Designing a minibinder against human TREM2

How does a small protein hold on to a surface where greasy side chains sit right beside charged ones? That is the problem at this site on human triggering receptor expressed on myeloid cells 2, or TREM2. A loop rich in leucine and phenylalanine runs into a strand bearing arginines and a tryptophan, so a binder has to cover nonpolar surface while leaving polar groups with partners or with water.

Here is the target: TGHNTTVFQGVAGQSLQVSCPYDSMKHWGRRKAWCRQLGEKGPCQRVVSTHNLWLLSFLRRWNGSTAITDDTLGGTLTITLRNLQPHDAGLYQCQSLHGSEADTLRKVLVEVLADPLGTKHHHHHH

And here is the starting binder, 69 residues long: MSRRLTREEREELREIAAAAERALAAAARGELRPERIRVIQPGTPSWYEFPARKAGFVLPLVLDELRRQ

Folding the sequences together gives this model.
Amino acid sequence: TGHNTTVFQGVAGQSLQVSCPYDSMKHWGRRKAWCRQLGEKGPCQRVVSTHNLWLLSFLRRWNGSTAITDDTLGGTLTITLRNLQPHDAGLYQCQSLHGSEADTLRKVLVEVLADPLGTKHHHHHH
Amino acid sequence: MSRRLTREEREELREIAAAAERALAAAARGELRPERIRVIQPGTPSWYEFPARKAGFVLPLVLDELRRQ
Repeated sequence: TGHNTTVFQGVAGQSLQVSCPYDSMKHWGRRKAWCRQLGEKGPCQRVVSTHNLWLLSFLRRWNGSTAITDDTLGGTLTITLRNLQPHDAGLYQCQSLHGSEADTLRKVLVEVLADPLGTKHHHHHH
Repeated sequence: MSRRLTREEREELREIAAAAERALAAAARGELRPERIRVIQPGTPSWYEFPARKAGFVLPLVLDELRRQ
């Protein structure tokens, strides 16, 4: 079910950080990726992945307005969606890569809140 | 473990090394340095950044990999 899907909400025009914790020993030495799930049965299309050299996974890698960085000792993958737009909303995965396979670390639903008044950050139903 | 890097990957590592070297040199001169270092990757929309305080860790890793090529 979607019971392991975690929701992250951001405001249009602002940045959103998504965190994906994982067992650092289980995934030791593995690169990570952030991908957008294309439909229920479609592929998860890769948006950005950590550096090819695992020891450099802490480098924050940007592809367009999306960045990824990996705290490999603490076991936390962090995604940054800069200048969030309505079309960024959707279902994503944090993945751990080994060989040609990918393990899902976290399913993430990104929701984008409109700010029609331009200055409000919160709404009563955030 | 001895996978050969493409020309683009080697160029990327050289750029990262150069940025780290500049940060270390500025620190050694006691100069103002940015908190984060930005490395542009030509020919792609990708780019990297890392904390300047990690330049001393980044540089030897990158140089060691380049030497293996």

Every structure and binding effect we discuss is a computed estimate, which only an experiment could confirm.

At the start, the binder's second strand pairs with the target's strand, W47 and E49 making backbone hydrogen bonds to target W62 and R60. The binder's first helix meets target H51, N52 and L53, and its second helix covers target L53, L56 and F58. A script chooses substitutions in the binder, and each step is compared with the best design so far, which we call the template.

Step 1. We begin with P to F at position 45, E to D at 49, F to I at 57 and V to T at 58, and predicted affinity is far lower. In the template, loop residue P45 grazes target W62, N63 and G64, E49 forms a salt bridge with target R60, and F57 and V58 rest against target F58. The variant cannot be placed reliably, so its contacts are unknown. A shorter acid and a poorer hydrophobic cover are both plausible costs, but we cannot separate them.

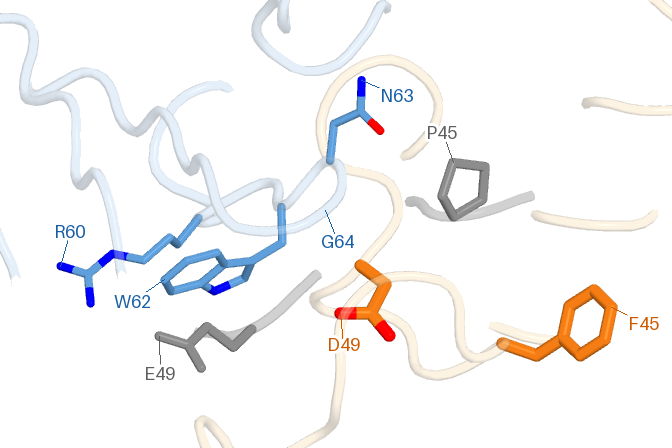
E to D at 49 and P to F at 45, overlaid on the template's pose, with old side chains gray, new ones orange, and target R60, W62, N63 and G64 blue. Throughout, dashed lines are the polar contacts of just the one model drawn; the text goes by what most predictions agree on, which may be fewer bonds.

Step 2. With I to W at position 16, E to Q at 49, F to Y at 57 and E to R at 65, the design is much less likely to bind, by the model. No dependable complex emerges. Tryptophan adds bulk where I16, in the first helix, skims target H51 and L59, and glutamine removes the charge facing target R60. The second helix also changes where it meets target F58 and L53, so any of these could contribute.

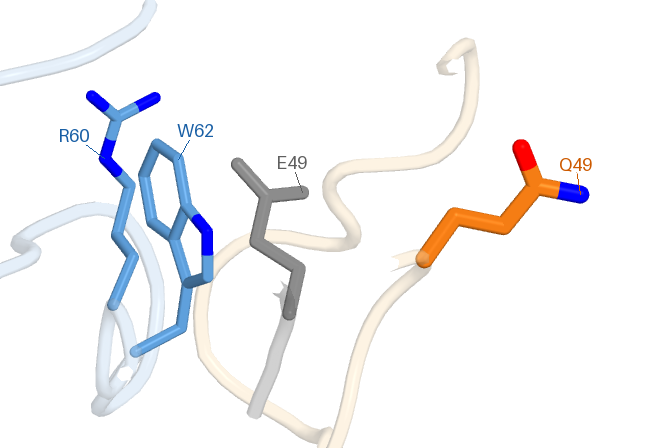
E to Q at 49, overlaid on the template's pose, beside target R60 and W62.

Step 3. A to I at position 23 is expected to hurt. Neither side chain makes a lasting contact with the target, so the interface offers no explanation. Perhaps the larger, branched isoleucine fits the first helix less comfortably.

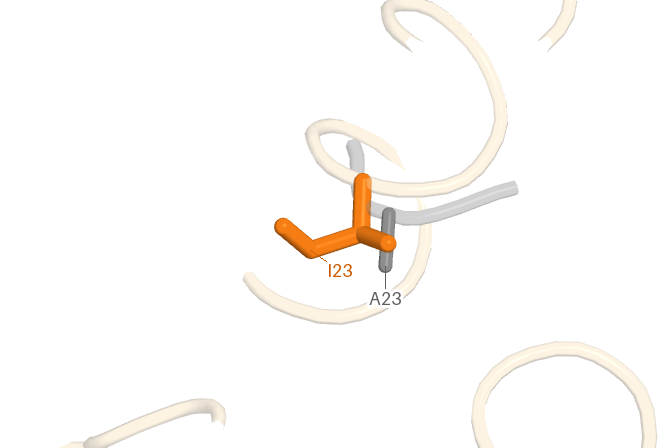
A to I at 23, with no target residue near enough to draw.

Step 4. L to P at position 61 is computed to be strongly unfavorable. The leucine, in the second helix, lies against target L56, while the proline variant has no trustworthy placement. Proline lacks the backbone NH that a helix uses for hydrogen bonding, so it may distort the helix as well as remove a hydrophobic contact.

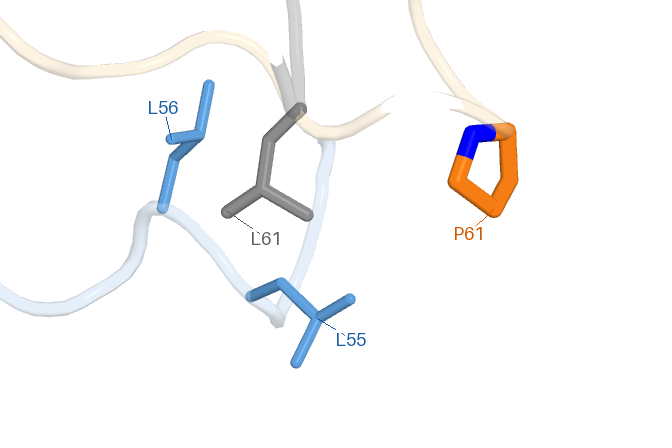
L to P at 61, overlaid on the template's pose, near target L55 and L56.

Step 5. Now take W to R at position 47: predicted affinity drops sharply. Arginine keeps the backbone hydrogen bond to target W62, but the side-chain packing against that residue disappears, both here and at binder E49. The inference is that strand pairing alone is not enough, and that the aromatic ring supplies valuable surface. A positive charge may also be unwelcome near the target's arginines.

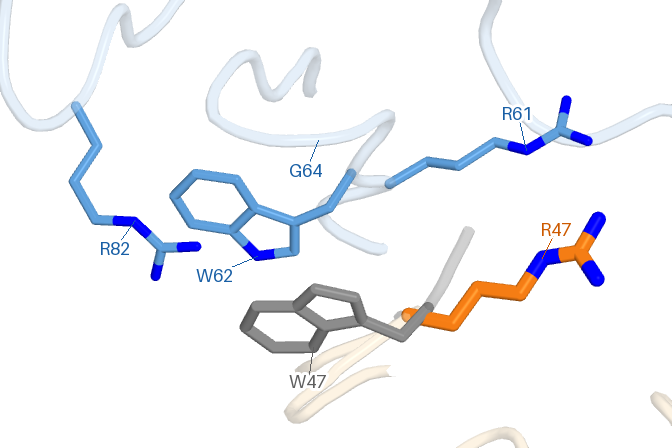
W to R at 47, with target R61, W62, G64 and R82.

Step 6. Together, R to K at position 36, P to K at 45, E to M at 49 and F to H at 57 are expected to hurt badly. Binder R36, in the first strand, already sits near the like charge of target R60. This set keeps that charge, adds another, removes an acid and offers target F58 a more polar ring. Repulsion is a reasonable suspect, though there is no reliable complex in which to check it.

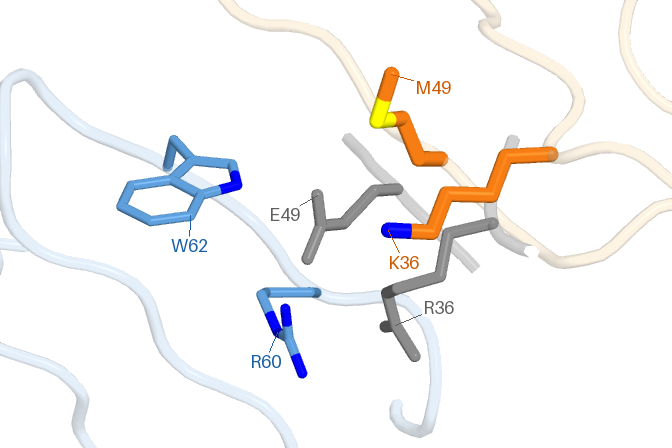
E to M at 49 and R to K at 36, with target R60 and W62.

Step 7. E to I at position 49, on its own, makes binding far less likely, by the model. The glutamate pairs with the backbone of target R60, bridges to its charge and leans on target W62. With isoleucine, the model finds no convincing arrangement. Isoleucine generally suits strands, so the loss probably reflects the missing carboxylate or the change in shape.

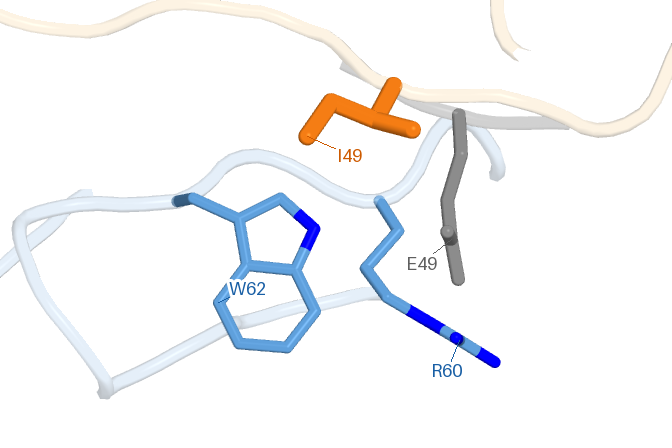
E to I at 49, beside target R60 and W62.

Step 8. Q to L at position 41 is expected to help, and this variant becomes the template. Neither residue, here in the first strand, holds a steady contact with the target. Elsewhere, however, binder E12 gains a salt bridge to target R61, and binder P45 gains a backbone hydrogen bond to target G64. The effect seems indirect: leucine may settle the binder's fold in a way that extends the strand pairing.

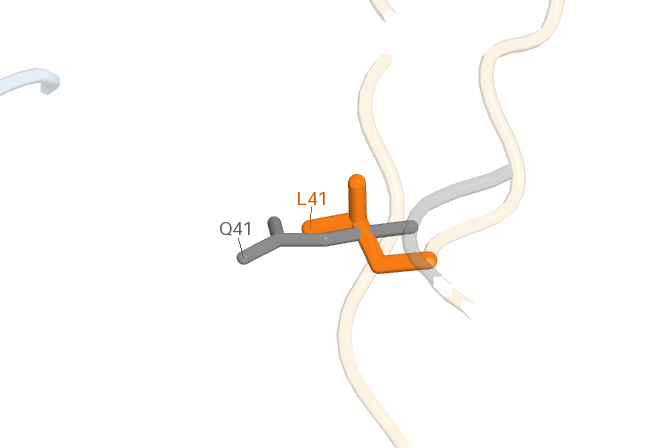
Q to L at 41, with no target residue near enough to draw.

Step 9. For W to D at position 47, predicted affinity is far lower. The template's tryptophan lies against target W62, whereas the aspartate variant cannot be positioned with confidence. Both a positive and a negative replacement have now fared poorly, which points to the loss of the large ring as the shared cause.

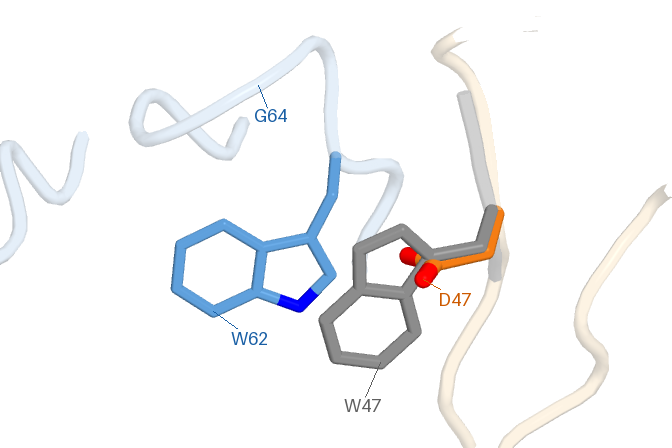
W to D at 47, with target W62 and G64.

Step 10. E to K at position 49 is computed to be highly unfavorable. In this template, the glutamate pairs with the backbone of target R60, rests against target R60 and W62, and hydrogen bonds to the latter. Lysine yields no credible complex. Its charge may repel the target's arginine, but neutral isoleucine also fares badly, so losing glutamate's particular polar fit is the broader explanation.

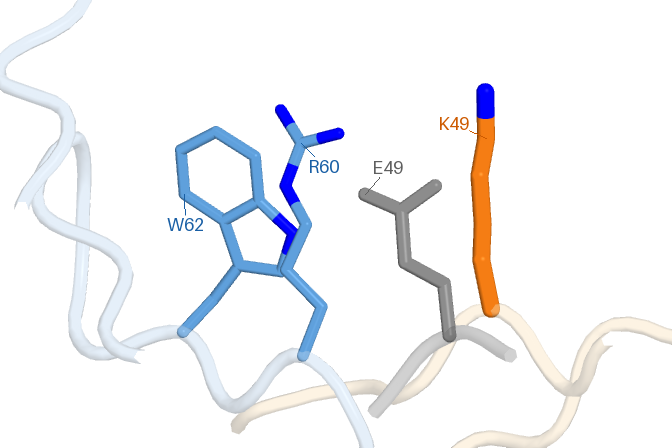
E to K at 49, beside target R60 and W62.

Step 11. Combine E to F at position 9, R to Q at 36, Y to M at 48 and L to M at 61, and the design is much less likely to bind, by the model. Position 9 trades a hydrogen bond to target N52 for packing against target N52 and L53. Glutamine removes the like charge near target R60, and M61 still touches target L55 and L56. Binder M48 keeps contact with target R61 but loses tyrosine's hydrogen bond to it, along with the packing against target H51 and L59. That looks costly, although this step does not isolate it.

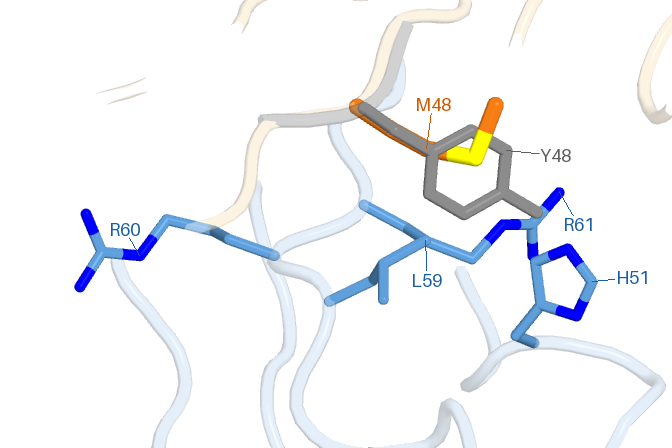
Y to M at 48, among target H51, L59, R60 and R61.

Step 12. Y to I at position 48 lowers predicted affinity. From the second strand, tyrosine reaches target H51, L59 and R61 and hydrogen bonds to that arginine, while isoleucine reaches only target L59. Methionine and isoleucine each preserve a different part of the contact, suggesting that it takes a long ring with a polar tip to span the target's loop and strand.

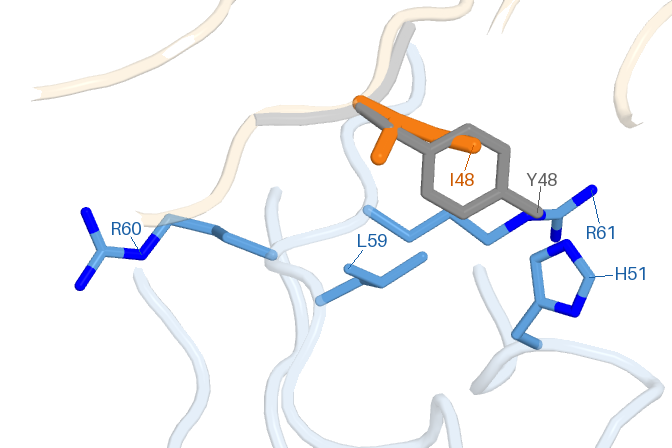
Y to I at 48, among target H51, L59, R60 and R61.

Step 13. The set of L to M at position 13, S to Y at 46, F to Y at 57 and V to I at 62 is computed to be favorable, and all four enter the template. Methionine keeps the contact with target L53 and adds target H51. Where serine only brushes the target's strand, Y46 lies against target R61 and N63. Binder Y57 stays on target F58, and I62 turns a glancing touch of target L56 into real packing. Fuller coverage probably explains the gain, but no single substitution can claim it. Notice that Y57 also appears in step 2, in different company and with the opposite result.

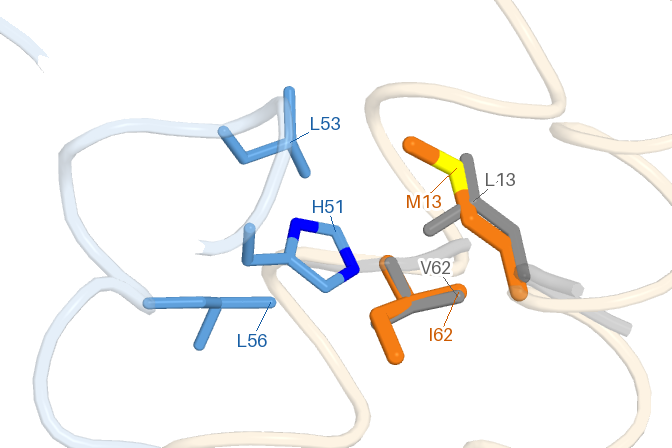
L to M at 13 and V to I at 62, with target H51, L53 and L56.

Step 14. R to F at position 3 leaves predicted affinity about the same, so the template stays. The arginine, in a loop near the binder's beginning, only skims target N52, and phenylalanine finds no lasting partner. There seems to be little here to lose.

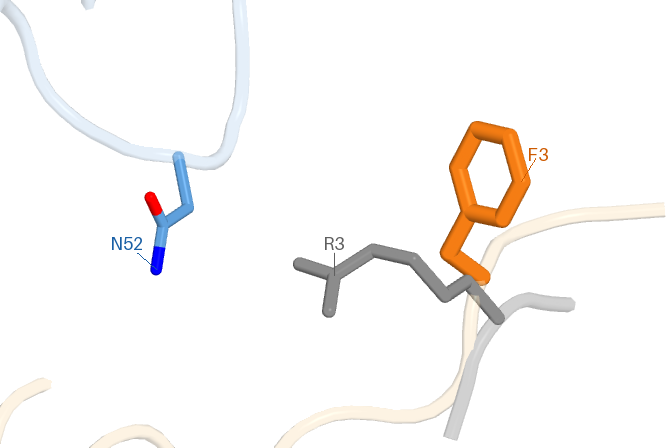
R to F at 3, near target N52.

Step 15. T to E at position 44 is computed to be unfavorable. Neither residue at this loop position engages the target steadily, yet the interface shifts. Binder E12 gains a hydrogen bond to target H51, but M13 loses its packing there, P45 loses its backbone bond to target G64, and V58 comes away from target L56. A changed loop shape may alter how the whole binder sits.

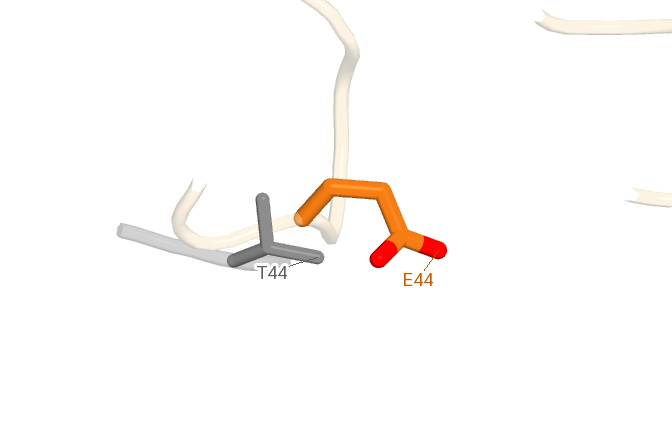
T to E at 44, with no target residue near enough to draw.

Step 16. P to V at position 34 is expected to hurt greatly. This loop proline has no steady partner on the target, and the variant has no reliable placement, so contacts do not explain the result. Proline restricts the backbone, and it may shape the turn leading into the first strand.

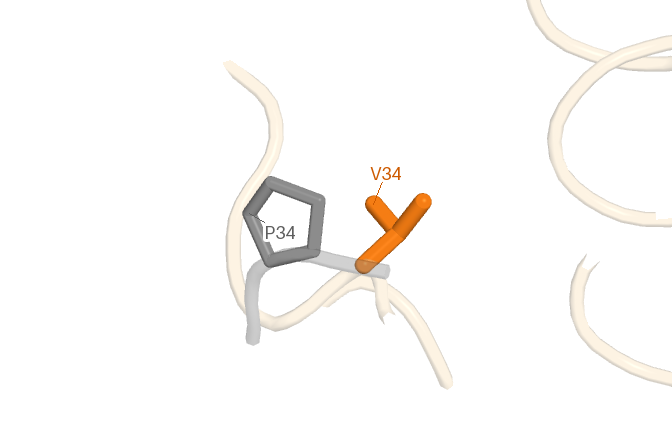
P to V at 34, overlaid on the template's pose, with no target residue near enough to draw.

Step 17. With E to Y at position 65, the design is about as likely to bind as before, by the model, and the substitution is not kept. Both side chains reach from the second helix to target L53. Binder I16 picks up a contact with target L59, but an added contact evidently need not improve the prediction.

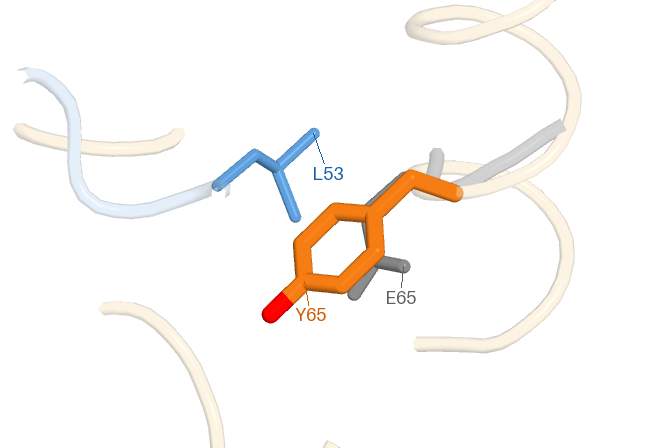
E to Y at 65, beside target L53.

The best design overall is the one from step 13, which also carries the leucine from step 8. Its predicted affinity is far higher than that of the starting binder, and its interface is modelled with confidence.

Here is its sequence: MSRRLTREEREEMREIAAAAERALAAAARGELRPERIRVILPGTPYWYEFPARKAGYVLPLILDELRRQ

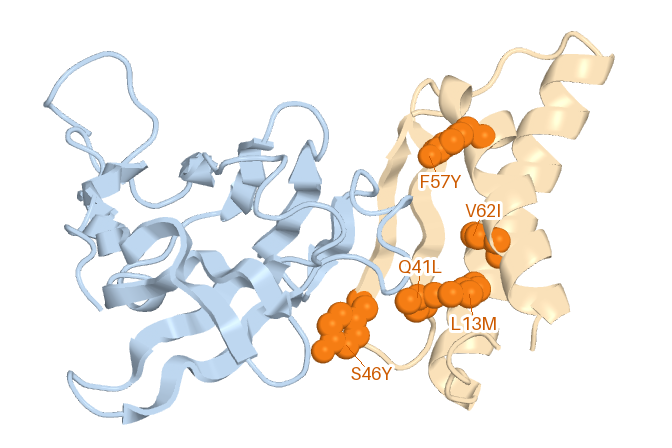
The whole final complex, with the target pale blue, the binder pale orange and the side chains that differ from the start as orange spheres.

So what does this target want? The predictions favor a binder whose backbone pairs with target R60, W62 and G64. Along the pairing strand, they favor tryptophan at position 47 against target W62, tyrosine at 48 spanning target H51, L59 and R61, and glutamate at 49 beside target R60 and W62.

Around that center, they favor a largely hydrophobic cover for the target's loop: binder M13 on target H51 and L53, F50 on target L59, an aromatic ring at 57 on target F58, and aliphatic side chains at 58, 61 and 62 on target L56. Tyrosine at 46 extends the contact along the strand, though its support, like that for the changes at 13, 57 and 62, comes only as part of a group. Away from the interface, the predictions prefer leucine at 41 and keeping binder A23, P34 and T44.

They argue against a charge in place of the ring at 47, an aliphatic side chain at 48, a hydrophobic or positive one at 49, and proline at 61 in the helix that covers the loop.